Replacements in a nanobody designed against an Acidiplasma protein

The target was the homing endonuclease LAGLIDADG domain-containing protein from Acidiplasma.

Target sequence: MKGSIYRKRYILAYSENGDELDKYLFYSMGIKRKYRYKNYRIYLANQFNRNNVIKKIEYHGGRVEYVSGTLKKCKKILGSEIIKTLN

Starting nanobody, numbered sequentially along the chain: QVQLAESGGGLVQAGGSLRLSCAASGRTDDLEVMGWFRQAPGKERDFVAGILSSDGRTYYADSVKGRFTITRDNYKNTLYLQMDSLKPEDTAVYYCKGFEIPDDSEEPISVWGQGTLVTVSS

Predicted structure:
Amino acid sequence: MKGSIYRKRYILAYSENGDELDKYLFYSMGIKRKYRYKNYRIYLANQFNRNNVIKKIEYHGGRVEYVSGTLKKCKKILGSEIIKTLN
Amino acid sequence: QVQLAESGGGLVQAGGSLRLSCAASGRTDDLEVMGWFRQAPGKERDFVAGILSSDGRTYYADSVKGRFTITRDNYKNTLYLQMDSLKPEDTAVYYCKGFEIPDDSEEPISVWGQGTLVTVSS
Repeated sequence: MKGSIYRKRYILAYSENGDELDKYLFYSMGIKRKYRYKNYRIYLANQFNRNNVIKKIEYHGGRVEYVSGTLKKCKKILGSEIIKTLN
Repeated sequence: QVQLAESGGGLVQAGGSLRLSCAASGRTDDLEVMGWFRQAPGKERDFVAGILSSDGRTYYADSVKGRFTITRDNYKNTLYLQMDSLKPEDTAVYYCKGFEIPDDSEEPISVWGQGTLVTVSS
């Protein structure tokens, strides 16, 4: 058993193919989608796999908008994107 | 779980002003986004203005910029829309909308008020 402590990294991403991205990240890395709104997604990673998850998102045509150790900061950015999509 | 109630609508002459209120009640802790929408007869419901709960940033539809001001009183949990320089084209039912972004949900939860009628006569 590793003695390491995993630190959460929440990744806010945009993808026009978000449902396919969800499946790809889950089956290839076990990465869970925490939130979905239209083309926006929040994925839960850790400090060790964050960069790899970002690379896979971008390889699948996604764009990473924000990365945070807290869901609260990602929710704030998501709120900003929600308003922009309303206008 | 959140309820929204609009008030302040009425009949006003073109060039006049009105202030709309939207009282939020219930479990409001996760209410991250609030906004105003309007629906003119025979048209779809359109965005008017929005505000972020966390930092107070505001957004406006182009048609109302410079005439309408959205504010929120966090103590009263009340959203306001100050409408100045009103035009007949502003005639609509105005709706308050909220988005909850709770930790235990995979999607935002939206909620609408019942609406308040604004009539602007020429």

All structures and outcomes here were predicted, not measured, and real binding may differ.

The first candidate carried S54P, replacing a serine in the binder's CDR2 loop that rested against target K76. Set against the starting design, its predicted binding was inferior. The variant could not be placed reliably on the target, perhaps because proline restricted the shape of the loop. Serine was kept.

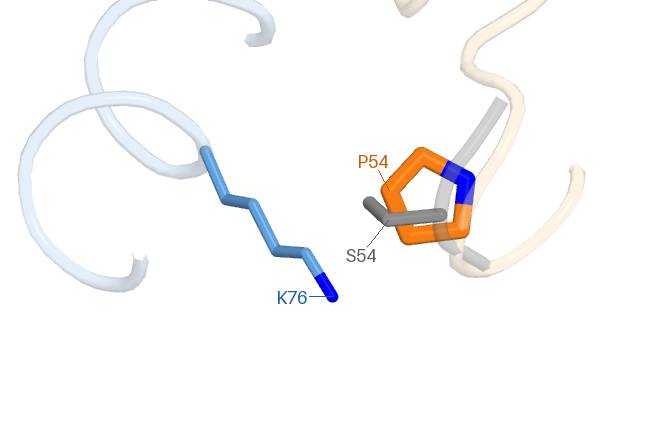
S54P beside target K76, with the old side chain in gray, the new one in orange and the target in blue. Only one of the repeated predictions is pictured each time, with dashes for its possible hydrogen bonds; the text counts only contacts that most of the models share.

F99I changed a CDR3 phenylalanine that touched target Y37, I82 and L86. Predicted affinity went up. Isoleucine gave up Y37 but still met I82 and L86, suggesting that a smaller aliphatic side chain fitted these hydrophobic helix residues more comfortably than a ring. F99I was carried forward.

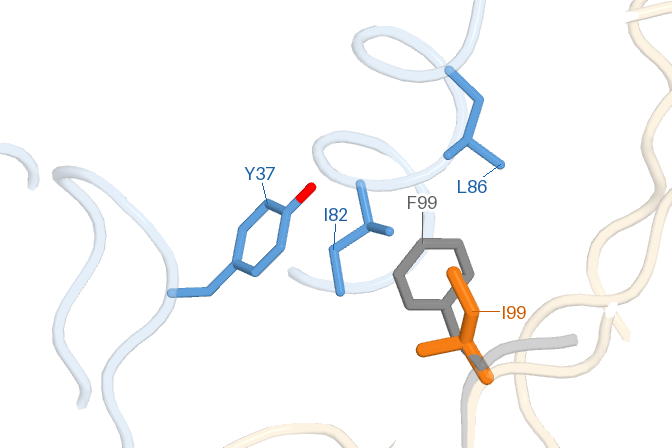
F99I with target Y37, I82 and L86.

D30L and S54N were made together. Binder D30, in CDR1, formed a salt bridge with target K75, while S54 lay against target K76. Relative to the best design so far, the pair greatly weakened the modelled association. No dependable binding geometry emerged. Loss of the negative charge or a larger residue at 54 could have been responsible, and neither replacement was kept.

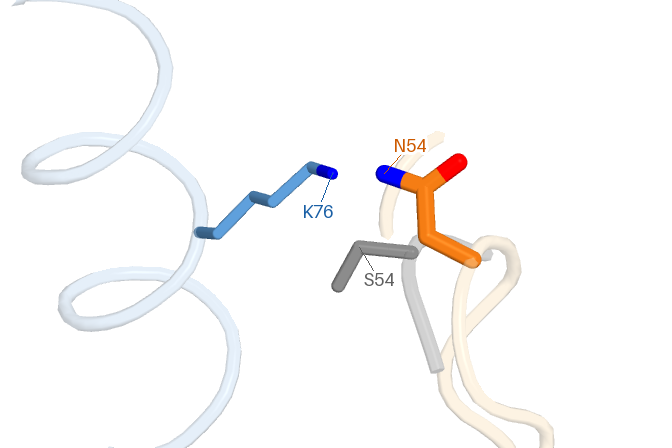
S54N, one of the two replacements, beside target K76.

I101L altered a CDR3 residue that contacted target Y35, K75 and L78 and made a backbone hydrogen bond to K75. The model suggested that this left affinity higher than before. Leucine retained Y35, K75 and the hydrogen bond and traded L78 for I82, although binder S105 lost a backbone hydrogen bond to target Y35. Moving the side-chain branch away from the backbone may have improved the fit against the helix. I101L joined F99I.

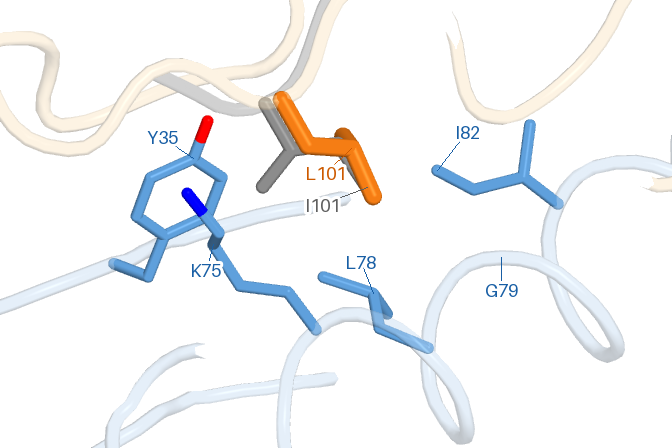
I101L among target Y35, K75, L78, G79 and I82.

L52I changed a CDR2 leucine lying on target G79 and S80. Following this replacement, predicted binding was sharply reduced. Isoleucine touched S80 and I83 but no longer G79. Glycine leaves a shallow hollow on a helix, and leucine's shape probably covered it better. L52 stayed.

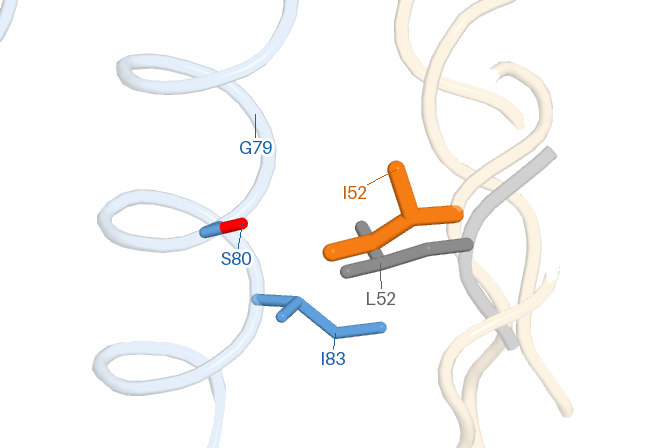
L52I with target G79, S80 and I83.

The next candidate combined V33A and P102K. Binder V33, in CDR1, touched target G79 and I83, and P102, in CDR3, made a backbone hydrogen bond to target Y35. Against the best design so far, computed binding was much weaker. The arrangement of the complex was uncertain. Alanine may have left a hydrophobic gap, or removing proline may have loosened CDR3. Both were dropped.

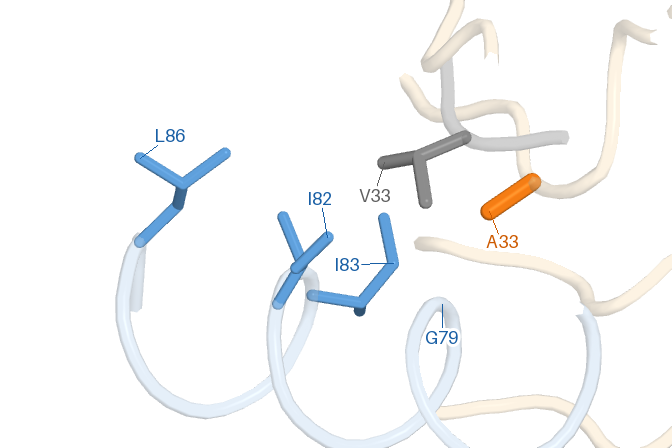
V33A with target G79, I82, I83 and L86.

V33I was paired with S53L. The valine sat against target G79 and I83, whereas S53 in CDR2 had no consistent partner on the target. Compared with the best design so far, the variant's predicted binding was superior. I33 added target I82 to the valine's contacts, and L53 still made no lasting contact. Elsewhere, binder P102 gained a backbone hydrogen bond to target K75, and binder I99 lost touch with I82. Fuller packing at 33 was a plausible reason, but an indirect effect of L53 could not be excluded. Both were carried forward.

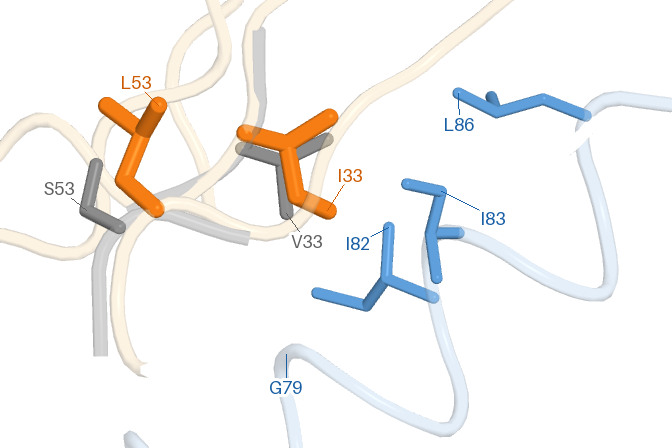
V33I and S53L with target G79, I82, I83 and L86.

G50N added a side chain where a CDR2 glycine only grazed target I83. Predicted affinity went down. Asparagine settled against I83, binder I33 reached target L86, and binder E107 leaned on target R36, but the framework residues F37 and F47 both lost L86. The added bulk seemed to shift the helix away from those rings. Glycine was retained.

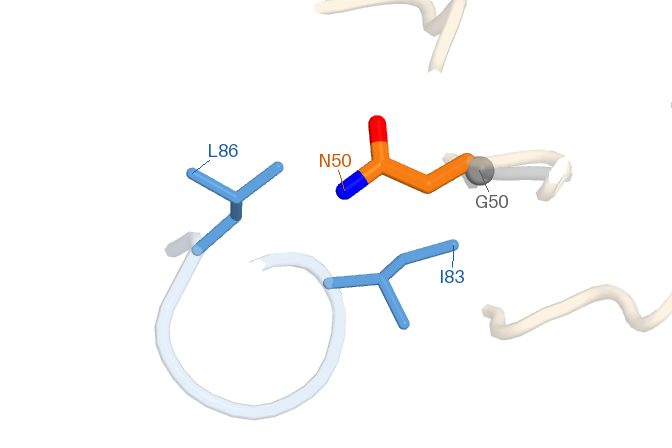
G50N with target I83 and L86.

E106D shortened a CDR3 glutamate that formed a salt bridge with target R33 and a backbone-to-backbone hydrogen bond with target R36. Relative to the best design so far, it did not appreciably alter the modelled association. Aspartate preserved both interactions, and binder E107 gained packing against R36. Either acid apparently served, and E106 was left in place.

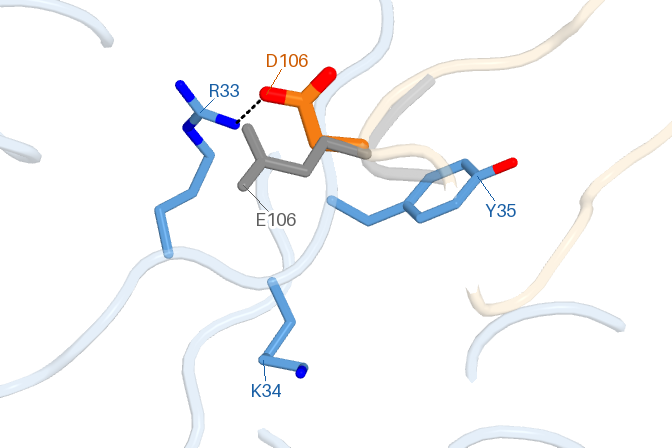
E106D with target R33, K34 and Y35.

L101I and S105E came together in CDR3. In the best design so far, L101 touched target Y35, K75, L78 and I82 and made a backbone hydrogen bond to K75, while S105 only brushed target K34 and Y35. The model suggested that the pair left affinity lower than before. I101 lost L78 and I82, E105 remained peripheral, and binder E107 came against target R36. The poorer packing agreed with the earlier comparison of isoleucine and leucine, though S105E may also have contributed. Neither was kept.

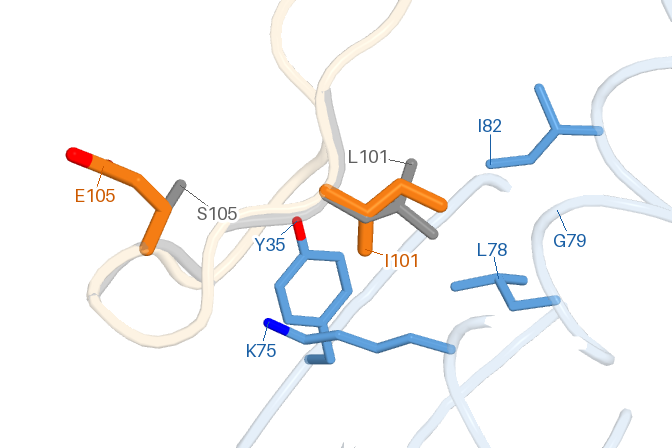
L101I and S105E with target Y35, K75, L78, G79 and I82.

I33S was combined with E106D. Binder I33 covered target G79, I82 and I83, and E106 bonded to target R33 and R36. Following these replacements, predicted binding was greatly reduced, and the binder had no well-defined position. Because E106D alone had changed little, the likely cause was the small, polar serine facing a hydrophobic stretch of helix. The candidate was set aside.

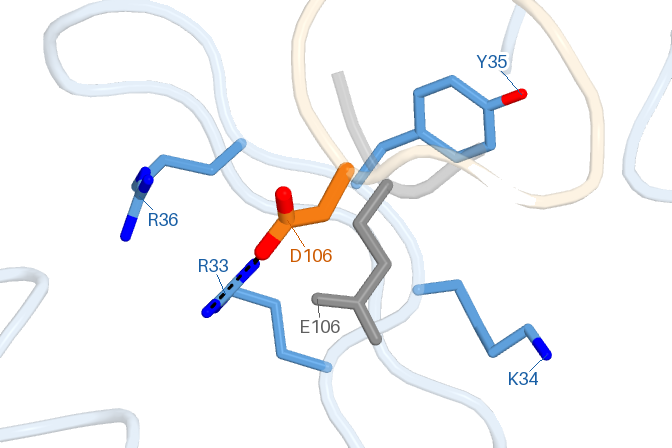
E106D, one of the two replacements, with target R33, K34, Y35 and R36.

G50R and L101W enlarged both the binder glycine near target I83 and the leucine between target Y35 and the helix bearing K75, L78 and I82. Versus the best design so far, computed binding was far weaker. No trustworthy contacts could be read from the complex. Crowding was plausible at either site, but the two effects could not be separated. Both were discarded.

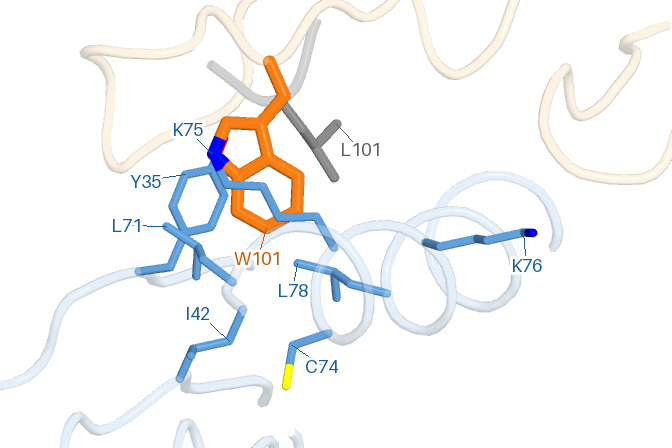
L101W laid onto the earlier design's pose, with target Y35, I42, L71, C74, K75, K76 and L78.

L52A trimmed the CDR2 leucine that covered target G79 and S80. Set against the best design so far, this variant was far inferior in predicted binding. Alanine lost both contacts and only skimmed target I83. Together with L52I, this suggested that the position needed both the reach and the shape of leucine, which was retained.

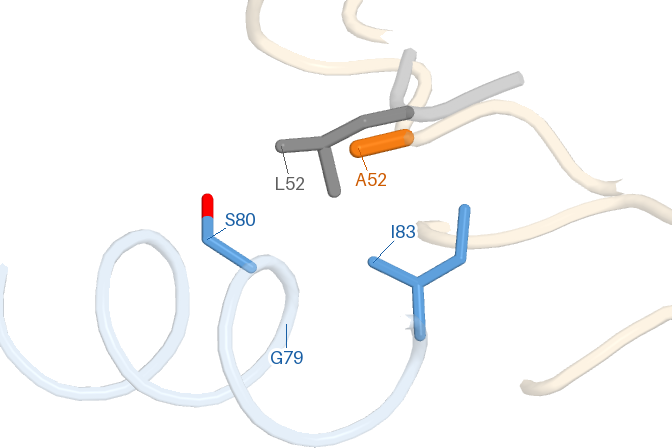
L52A with target G79, S80 and I83.

L101R put a charged residue in place of the binder leucine touching target Y35, K75, L78 and I82. Predicted affinity went down steeply, and the model found no convincing placement for the binder. Arginine probably suited neither the hydrophobic surroundings nor the nearby positive charge of K75. L101 stayed.

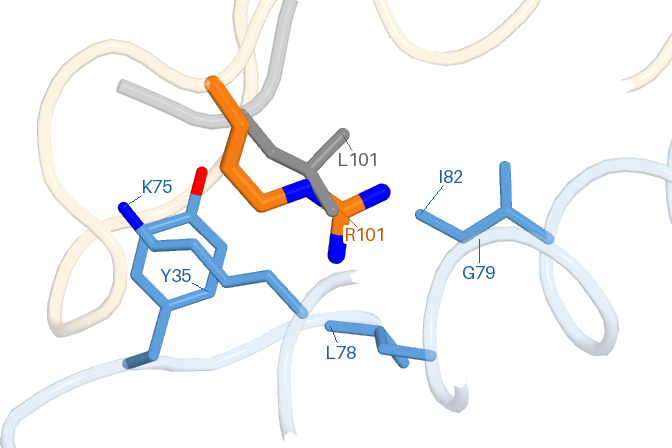
L101R laid onto the earlier design's pose, with target Y35, K75, L78, G79 and I82.

I33V was tried with P108R. Binder I33 met target G79, I82 and I83, and P108 in CDR3 rested on target Y35 and Y37. Relative to the best design so far, the pair severely weakened the modelled association and left the binding geometry unresolved. Earlier designs had accommodated valine, so losing proline's fit against the tyrosines was a reasonable suspicion, but P108R was not tested alone. Neither was adopted.

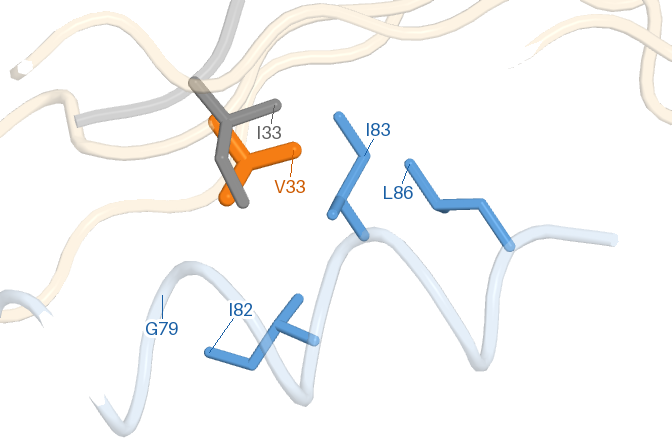
I33V with target G79, I82, I83 and L86.

I51V shortened a CDR2 residue in marginal contact with target I83. The model suggested that affinity remained about where it was. Valine made the same glancing contact, so the missing methyl group probably mattered little to the interface. I51 was kept.

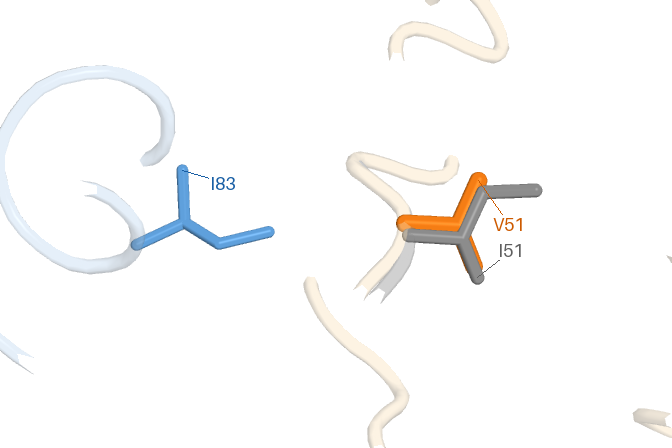
I51V beside target I83.

S54Q and S105D replaced two binder serines, the first against target K76 and the second at the fringe of target K34 and Y35. Following the pair, predicted binding was heavily reduced. The complex was too uncertain for contacts to explain why. Every candidate that changed S54 had fared worse, hinting at a preference for serine, although the share due to S105D was unknown. Both serines stayed.

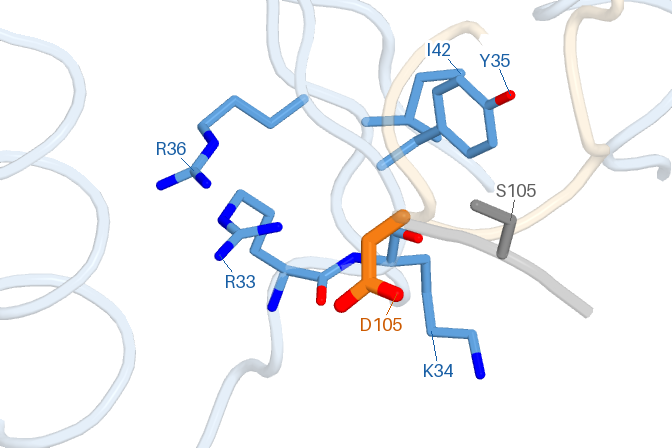
S105D laid onto the earlier design's pose, with target R33, K34, Y35, R36 and I42.

L101F introduced a ring where the binder leucine contacted target Y35, K75, L78 and I82. Against the best design so far, computed binding was much weaker. Phenylalanine kept those partners and the backbone hydrogen bond to K75 and added target G79, while binder E107 gained packing on target R36. The contacts did not explain the decline, though the ring may have fitted only with strain. It was not kept.

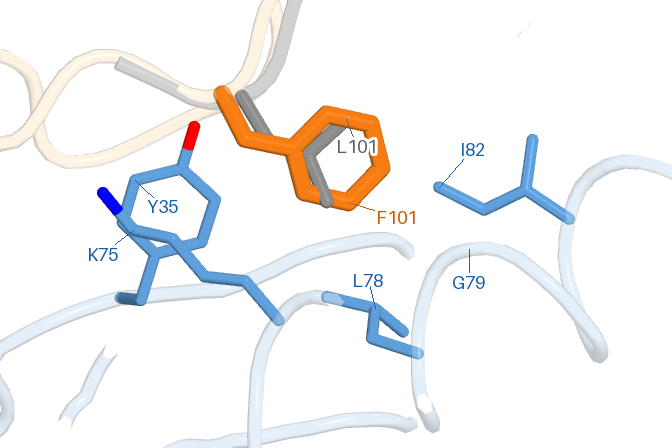
L101F among target Y35, K75, L78, G79 and I82.

The best design overall carried V33I, S53L, F99I and I101L. Its predicted binding was far better than that of the starting nanobody, and its interface was modelled with confidence.

Final sequence: QVQLAESGGGLVQAGGSLRLSCAASGRTDDLEIMGWFRQAPGKERDFVAGILLSDGRTYYADSVKGRFTITRDNYKNTLYLQMDSLKPEDTAVYYCKGIELPDDSEEPISVWGQGTLVTVSS

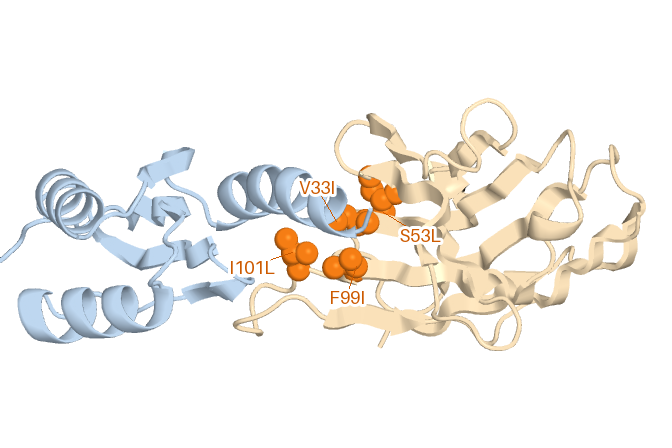
The whole final complex, with the target in pale blue, the binder in pale orange and the side chains that differ from the start as orange spheres.

The predictions favored a binder that covered the target's helical surface from K75 to L86 with closely fitting hydrophobic side chains. Leucine was preferred at binder position 52, over target G79 and S80, and at 101, between target Y35 and the helix. Isoleucine was preferred at 99, beside target L86, and did well at 33 when introduced together with L53. Binder F37 and F47 also covered L86, and Y59 lay on target I83 and K84, though these three were never varied.

Around that core, the favored design met the target's positive charges with acids, pairing binder D103, E106 and E107 with target K75, R33 and R36, respectively. Of these only 106 was varied, and it accepted either acid. CDR3 also made backbone hydrogen bonds to target Y35, R36 and K75, and set P108 against target Y35 and Y37.

The predictions argued against shrinking or rebranching binder L52, putting a ring or positive charge at 101, placing a small polar residue at 33, adding bulk at G50, or putting proline at 54. Other replacements of S54, and those of D30, P102, S105 and P108, were disfavored on weaker evidence, having been tried only in pairs. Overall, the model favored a precise side-chain shape over added bulk, to the point that leucine and isoleucine were not interchangeable at 52 or 101.